The binder covers a largely helical surface of an HPt domain-containing protein from Sphingomonas, where leucine, methionine and phenylalanine side chains lie among arginines and aspartates. It is an antibody Fv, numbered sequentially along each chain rather than by an antibody convention. Every structure and every effect on binding described here is a computed estimate, plausible perhaps, but never measured.

Target sequence: MAEFEARMAVLRERFAVRARGDAGLVEAHARNGDRSALRDLCHALAGTAGMFGFSALGDAAGAVEDAVDEGVAEVQLQHLVTQLLAEVQRLPQGR

Starting design: VH: QVQLQQSGPELEKPGASVKISCKASGYDFAEYSMNWVKQSHGKSLEWIGLIFPLLGIISYNQKFRGKATLTVDKSSSTAYMDLLSLTSEDSAVYFCARLDIFLGDLDYWGSGTPVTVSS VL: DIELTQSPAIMSASPGEKVTMTCSASSSVSYIHWYQQKSGTSPKRWIYDTSNLDSGVPGRFSGSGSGNSYSLTISSVEAEDDATYYCQQYQGLRPTFGSGTKVEIK

Predicted starting complex, target first:
């Protein structure tokens, strides 16, 4: 129990650092209109976020992925991207 | 240093089962997923599945569902793969390889376990 | 699952030649990894995260690409580069491999 939680804390910190780096890429892809790259990055982020119990982040990333697949308008896509970036900022402090 | 030591060659008859082991050392076994990869003679690499010991996550390539079963023994830092109902199509070299769950690269590989299924 | 198609399947080169091989994904990916495998041995991580050379990999190797299209280039091949090179992607927990490019050095 204590050993498991200590290991999970380390992995969550590593995930948070990676996710904050990915946020920069999310933002760039959205700004450049590269919806294919945005979709793929969000797909990967949703999978790994769910694995570590960051369900809000995972749901937000999944929503961006779904929005790209459905071809939603740019205003709506930008709203979903903004929500995703906010969830990344809520991640535990990384090293 | 990280090492993945696999069990030795297997020769089996059709319909048999085999259990292959991969003993890990030099790192925290629970913090990386262990992956299994099939390579038929002179052919490409096929990902079979993974097990991530810390969270008990097991994921299979759909092609290998029902063929392969992945388990671990955390106390001995050993991963196992059972291959069931062997046919000649299962003759291959089977690798274990460690994967970093964040980057997804396979940074250390075992030496491979040849499995030969006689006709 | 994302399919990776490597091209060419086999190539020959003389020492000193530049060679380039490609890895095409059925859907866009964020990055790919490359492995070198010599006859009778295990694959070795060669290039990771698209363009980073693993420790000990000669500087004549490089990786590049984005989206659906990635490549591995050897600027001036040497005899020791005779091997098969595999690309690999990772989406969630589902890695897949390309079919391989066999490089034969004359």
């Amino acid at each position: 129990m204590a050993e498991f939680e200590a290991r999970m804390a380390v992995l969550r910190e590593r995930f948070a650092v990676r996710a904050r780096g990915d946020a920069g890429l999310v933002e760039a892809h959205a700004r450049n209109g590269d919806r294919s790259a945005l979709r793929d990055l969000c797909h990967a982020l949703a999978g790994t976020a769910g694995m570590f119990g960051f369900s809000a982040l995972g749901d937000a990333a999944g929503a961006v992925e779904d929005a790209v697949d459905e071809g939603v308008a740019e205003v709506q896509l930008q709203h979903l991207v903004t929500q995703l970036l906010a969830e990344v900022q809520r991640l535990p402090q990384g090293r | 240093q990280v090492q993945l030591q696999q069990s030795g060659p297997e020769l089996e008859k059709p319909g048999a089962s085999v259990k292959i082991s991969c003993k890990a050392s030099g790192y925290d076994f629970a913090e990386y997923s262990m992956n299994w990869v099939k390579q038929s003679h002179g052919k490409s690499l096929e990902w079979i599945g993974l097990i991530f010991p810390l969270l008990g996550i097991i994921s299979y390539n759909q092609k290998f569902r029902g063929k392969a079963t992945l388990t671990v023994d955390k106390s001995s830092s050993t991963a196992y793969m059972d291959l069931l109902s062997l046919t000649s199509e299962d003759s291959a070299v089977y690798f274990c390889a460690r994967l970093d769950i964040f980057l997804g690269d396979l940074d250390y590989w075992g030496s491979g376990t040849p499995v030969t299924v006689s006709s | 699952d994302i399919e990776l198609t490597q091209s060419p399947a086999i190539m020959s080169a003389s020492p000193g030649e530049k060679v380039t091989m490609t890895c095409s994904a059925s859907s866009s990916v964020s990055y790919i990894h490359w492995y070198q495998q010599k006859s009778g041995t295990s694959p070795k991580r060669w290039i990771y995260d698209t363009s980073n050379l693993d420790s000990g990999v000669p500087g004549r190797f490089s990786g590049s690409g984005s989206g659906n299209s990635y490549s591995l280039t050897i600027s001036s091949v040497e005899a020791e580069d005779d091997a098969t090179y595999y690309c690999q992607q990772y989406q969630g927990l589902r890695p897949t491999f390309g079919s391989g490019t066999k490089v034969e050095i004359k």

In the starting model, heavy Asp28 and Asp100 form salt bridges with target Arg7 and Arg14, respectively. Heavy Phe52, Leu54 and Leu55 together cover target Phe4, Arg7, Met8 and Leu11, while heavy Phe102 lies against target Leu11, Arg14, Phe15 and Phe52. Heavy Ile57 and light Leu93 meet target Met51.

The first mutant carries heavy L55K, and the modelled interface deteriorates. Leucine rests against target Phe4 and Met8, whereas with lysine the binder has no reliable placement. A charged side chain probably suits these nonpolar neighbours poorly. The starting design is kept.

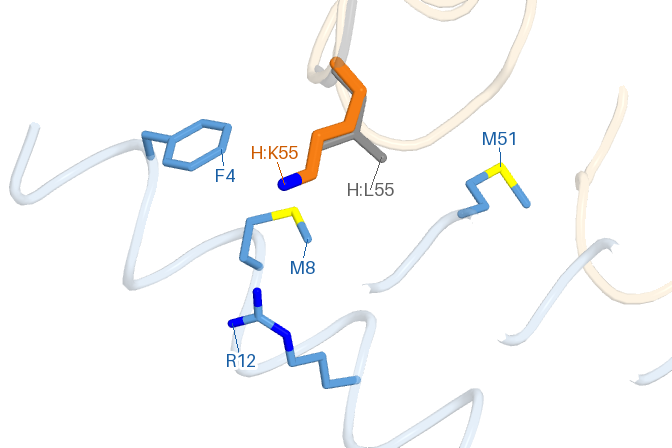
Heavy L55K, overlaid on the earlier pose near target Phe4, Met8 and Met51, with the old side chain gray, the new one orange and target residues blue. In every panel, a dashed line is a polar contact in that particular model; the discussion ignores those that don't recur across predictions.

With light G92I, predicted affinity increases. Glycine only grazes target Ala44, but isoleucine reaches target Thr48, and light Ser30 gains a hydrogen bond to target Asp22. The added side chain seems to fill space that glycine leaves empty. This mutant becomes the best design so far.

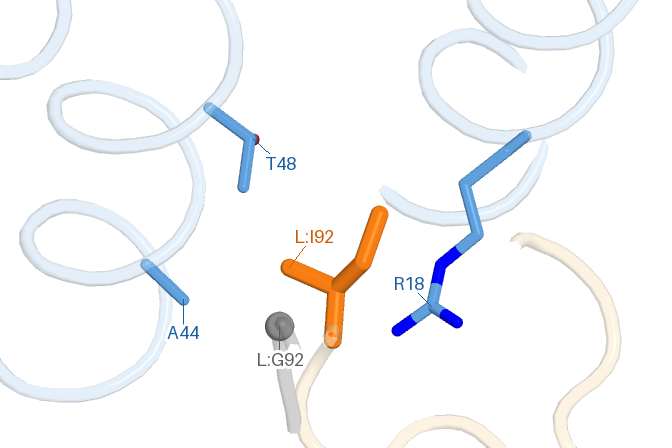
Light G92I near target Arg18, Ala44 and Thr48, with the old binder overlaid on the new pose.

Combining heavy L54F with light Y90I and I92D makes the modelled interface deteriorate sharply. Before these swaps, heavy Leu54 touches target Arg7 and Leu11, light Tyr90 has a backbone hydrogen bond with target Arg18, and light Ile92 meets target Thr48. Afterwards no dependable pose emerges. Charge in place of isoleucine could be costly, but the effects cannot be separated, and all are dropped.

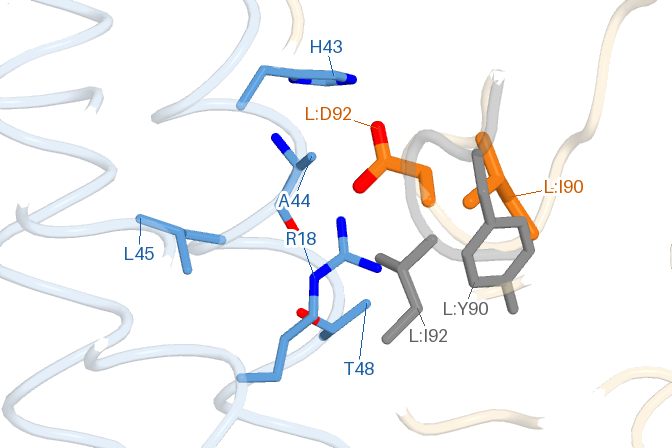
Light I92D and Y90I, overlaid on the earlier pose near target Arg18, Ala44 and Thr48.

The next mutant joins heavy F52N and L54D to light I92R, and predicted affinity decreases steeply. Side chains that covered target Leu11, Arg7 and Thr48 all become polar or charged, and the binder's position is left uncertain. Lost nonpolar packing is a likely cause, though no one swap can be blamed. None is retained.

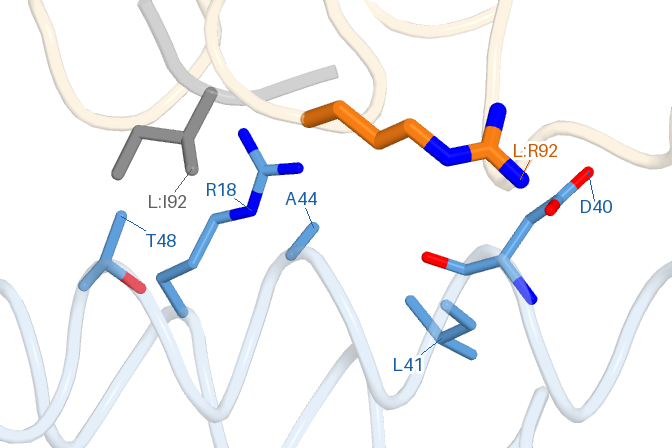
Light I92R, overlaid on the earlier pose near target Asp40, Ala44 and Thr48.

Heavy F52L leaves predicted affinity about the same. The phenylalanine touches target Leu11, while the smaller leucine makes no lasting contact; elsewhere, light Gln91 gains a hydrogen bond to the backbone of target Asp40. The ring therefore appears dispensable in this setting, but the swap is not adopted.

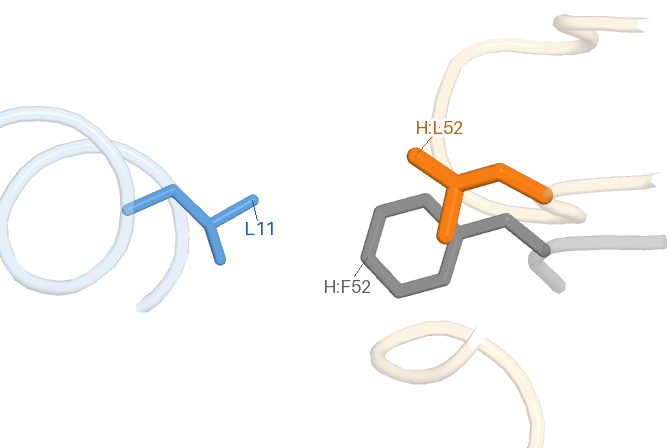
Heavy F52L beside target Leu11.

When heavy F52Y is paired with light S27G, the modelled interface deteriorates badly. Heavy Phe52 had met target Leu11 and light Ser27 had brushed target Asp40, but the mutant cannot be placed with confidence. Tyrosine's hydroxyl may fit poorly beside leucine, or glycine may loosen the light-chain loop. Both swaps are discarded.

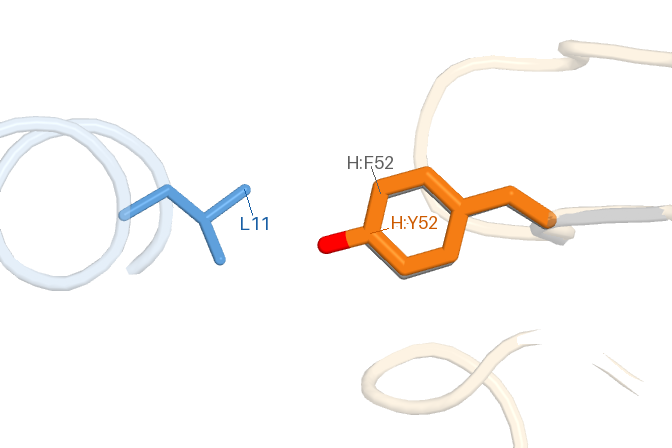
Heavy F52Y, overlaid on the earlier pose beside target Leu11.

Heavy D100Q brings a large decrease in predicted affinity. Aspartate forms a salt bridge with target Arg14, and with glutamine no convincing pose remains. Glutamine can still hydrogen bond, but it is longer and neutral, which suggests that a short, negatively charged partner matters here. Aspartate stays.

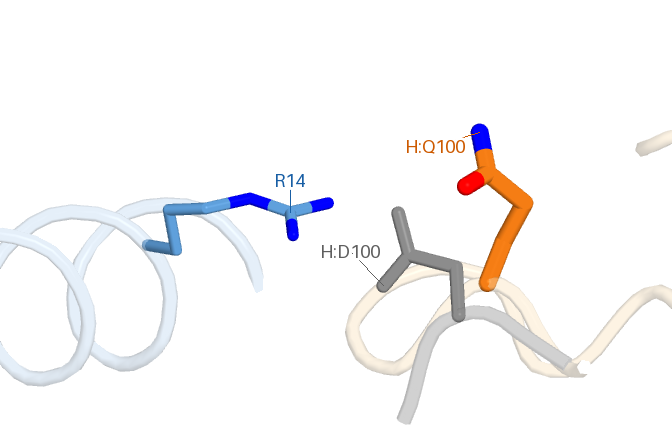
Heavy D100Q, overlaid on the earlier pose beside target Arg14.

With heavy F102M and light S28N together, the modelled interface holds roughly steady. Methionine keeps the contacts with target Leu11, Arg14, Phe15 and Phe52, and the backbone hydrogen bond with target Arg18, though it no longer packs against that arginine. Light Asn28 settles against target His29, which serine only skimmed, and light Ile92 reaches target Phe15. A flexible nonpolar side chain can apparently do much of the ring's work. Neither swap is carried forward.

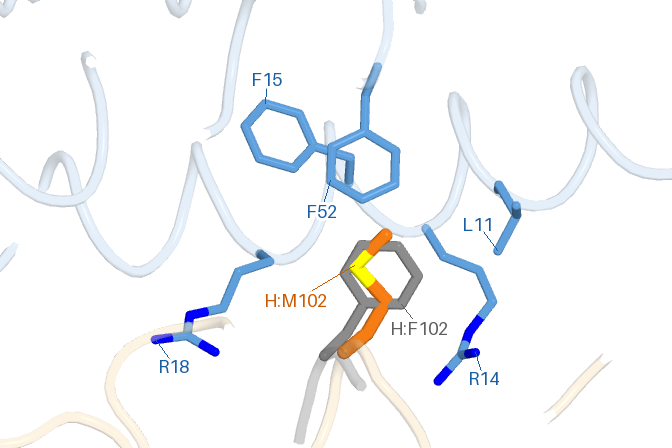
Heavy F102M among target Leu11, Arg14, Phe15, Arg18 and Phe52.

Predicted affinity decreases greatly in the mutant bearing heavy D100G and light Y90A. The first swap removes the carboxylate paired with target Arg14, and the second trims a residue whose backbone bonded to target Arg18. No trustworthy pose results. This agrees with heavy D100Q, although the loss of tyrosine may contribute, and the pair is set aside.

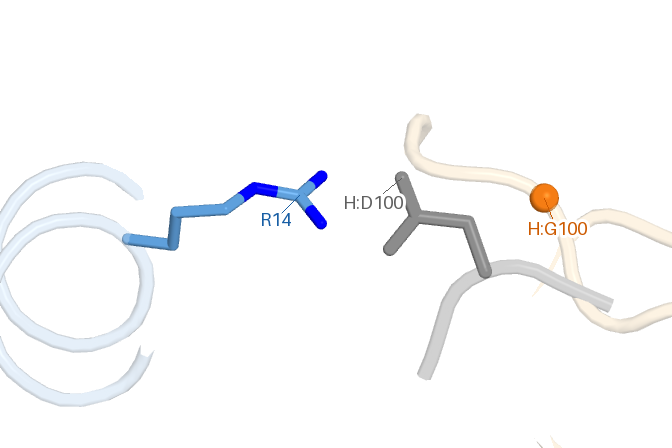
Heavy D100G, overlaid on the earlier pose beside target Arg14.

Heavy L54Y with light S30D also makes the modelled interface deteriorate severely. The leucine had contacted target Arg7 and Leu11, and the serine had hydrogen bonded to target Asp22; now the binding arrangement is unresolved. Tyrosine may crowd its site, and the new aspartate may repel target Asp22. The best design so far still carries only light G92I.

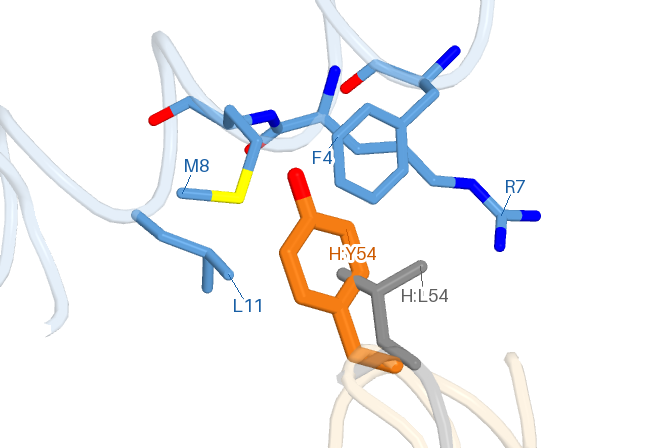
Heavy L54Y, overlaid on the earlier pose near target Phe4, Arg7, Met8 and Leu11.

The swaps heavy A30L and light Q91N produce a large increase in predicted affinity. Leucine lies against target Arg7, which alanine scarcely reached. Asparagine hydrogen bonds to both the side chain and the backbone of target Asp40 and contacts target Ala44, whereas glutamine only brushed target Arg18 and Asp40. The shorter amide seems better positioned, and leucine probably exploits arginine's nonpolar stem, but neither can take sole credit.

Heavy Asp28, Tyr32 and Phe102 also gain packing against target Arg7, Arg14 and Thr48, respectively. Some contacts lapse: heavy Phe52 leaves target Leu11, and the hydrogen bonds from heavy Phe102 to target Arg18 and light Ser30 to target Asp22 disappear. Both swaps enter the best design so far.

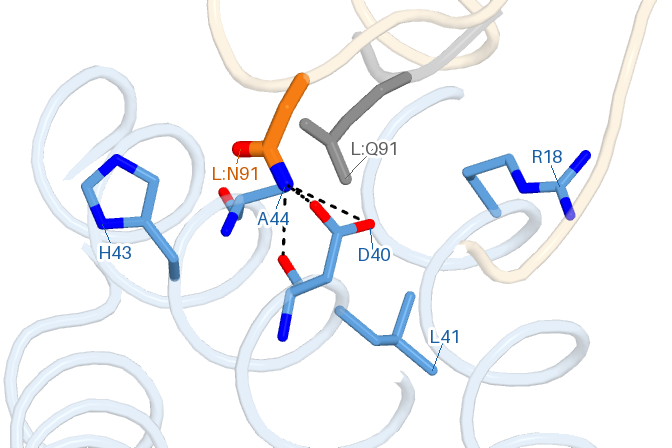
Light Q91N near target Arg18, Asp40 and Ala44.

Adding heavy D28Y, L54V and F102E causes the modelled interface to deteriorate markedly. Tyrosine still touches target Arg7 but cannot form the salt bridge, and valine trades target Arg7 for Leu11. Glutamate contacts target Arg14 and Val17, giving up phenylalanine's reach to target Leu11, Phe15, Arg18, Thr48 and Phe52. The binder moves, and light Ser28 loses its hydrogen bonds to target Asp34 and Ser36. A new salt bridge between heavy Glu31 and target Arg7 does not compensate. Charge at a largely nonpolar site is a plausible culprit, though not an isolated one, and the mutant is abandoned.

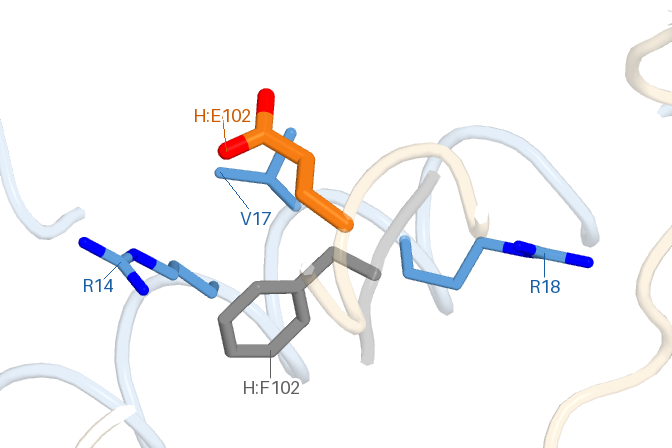
Heavy F102E near target Arg14, Val17 and Arg18, with the old binder overlaid on the new pose.

For light D54A alone, predicted affinity decreases sharply. Neither residue holds a stable contact with the target, so local contacts do not explain the result. The binder nevertheless repositions: heavy Glu31 pairs with target Arg7, while heavy Asp28, Tyr32 and Ile101 lose packing against target Arg7, Arg14 and Phe52. The best design so far is unchanged.

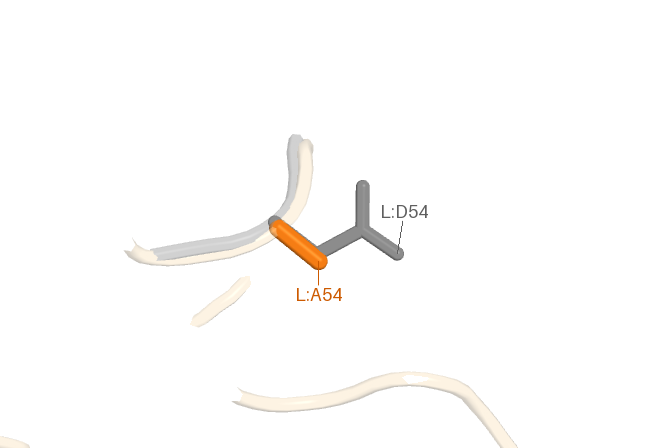
Light D54A, with the old binder overlaid on the new pose and no target residue near enough to draw.

Under heavy L30I, the modelled interface deteriorates greatly. Isoleucine touches target Arg7 as leucine does, but the binder sits differently. Heavy Glu31 again pairs with target Arg7, and heavy Asp28, Tyr32 and Phe102 lose the packing they had gained. Branching next to the backbone may be the difficulty, since the isomers are equally nonpolar. Leucine is kept.

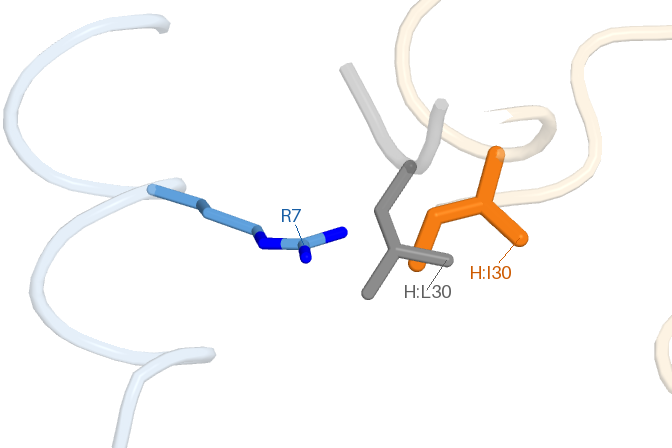
Heavy L30I beside target Arg7.

A mutant with heavy L30T and I58T shows a steep decrease in predicted affinity. Leucine had rested on target Arg7, heavy Ile58 had no consistent target partner, and the new complex has no well-defined arrangement. Threonine branches as isoleucine does, which fits the same interpretation, but the second swap could also matter. Neither goes forward.

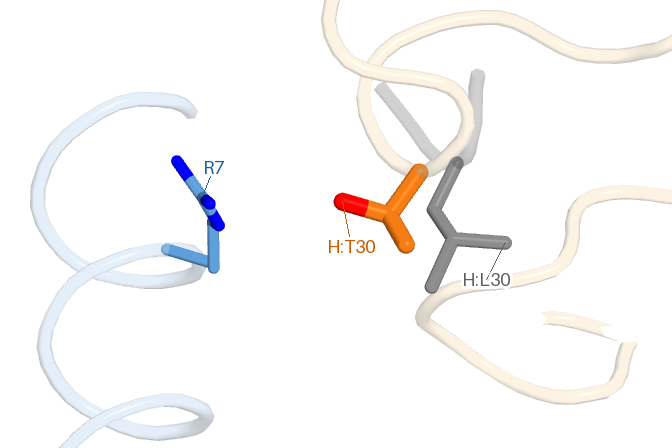
Heavy L30T beside target Arg7.

With heavy L99T, light S28G and light D54A, the modelled interface improves. Heavy position 99 and light position 54 make no persistent target contact before or after. Light Gly28 keeps the backbone hydrogen bond with target Ser36, but loses serine's bond to target Asp34 and its packing against target Ser36 and Ala37. Meanwhile, heavy Glu31 forms a salt bridge with target Arg14, heavy Phe102 regains its backbone bond with target Arg18, and light Tyr31 bonds to target Asp22. The gain seems indirect, perhaps through loop adjustment. Because light D54A alone was strongly unfavorable, its effect evidently depends on the accompanying swaps. All three are carried forward.

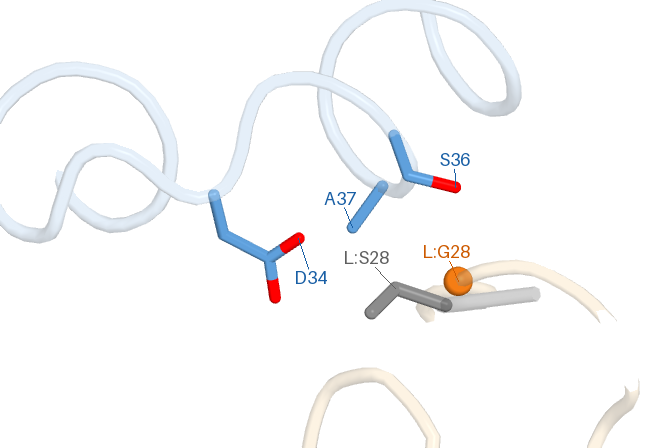
Light S28G near target Asp34, Ser36 and Ala37.

This last mutant is the best design overall, with predicted affinity far above that of the start and a confidently modelled interface. It carries heavy A30L and L99T, and light S28G, D54A, Q91N and G92I.

Final design: VH: QVQLQQSGPELEKPGASVKISCKASGYDFLEYSMNWVKQSHGKSLEWIGLIFPLLGIISYNQKFRGKATLTVDKSSSTAYMDLLSLTSEDSAVYFCARTDIFLGDLDYWGSGTPVTVSS VL: DIELTQSPAIMSASPGEKVTMTCSASSGVSYIHWYQQKSGTSPKRWIYDTSNLASGVPGRFSGSGSGNSYSLTISSVEAEDDATYYCQQYNILRPTFGSGTKVEIK

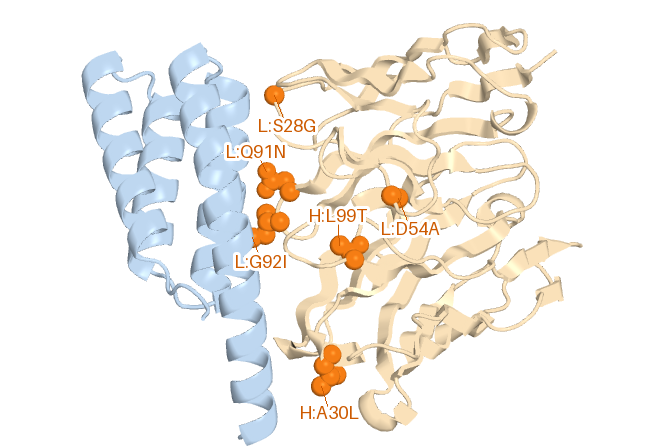
The whole final complex, with the target pale blue, the binder pale orange and side chains that differ from the start as orange spheres.

For this target, the predictions favor nonpolar packing flanked by well-placed polar partners. Heavy Leu54, Leu55 and Phe102 cover the patch formed by target Phe4, Met8, Leu11, Phe15 and Phe52, with methionine apparently tolerable at heavy position 102. Light Ile92 and Leu93 extend the cover to target Gly47 and Met51. Target Arg14 calls for aspartate at heavy position 100, while heavy Asp28, heavy Glu31 and light Asp49 supply further salt bridges to target Arg7, Arg14 and Arg18, respectively. Leucine is preferred at heavy position 30, beside target Arg7, and asparagine at light position 91 suits target Asp40.

The clearest things to avoid, according to the predictions, are lysine at heavy position 55, loss of the charge at heavy position 100, and isoleucine at heavy position 30. Charges at heavy positions 54 and 102 or light position 92, and aromatic rings at heavy position 54, also look unfavorable, although that evidence comes only from combined swaps.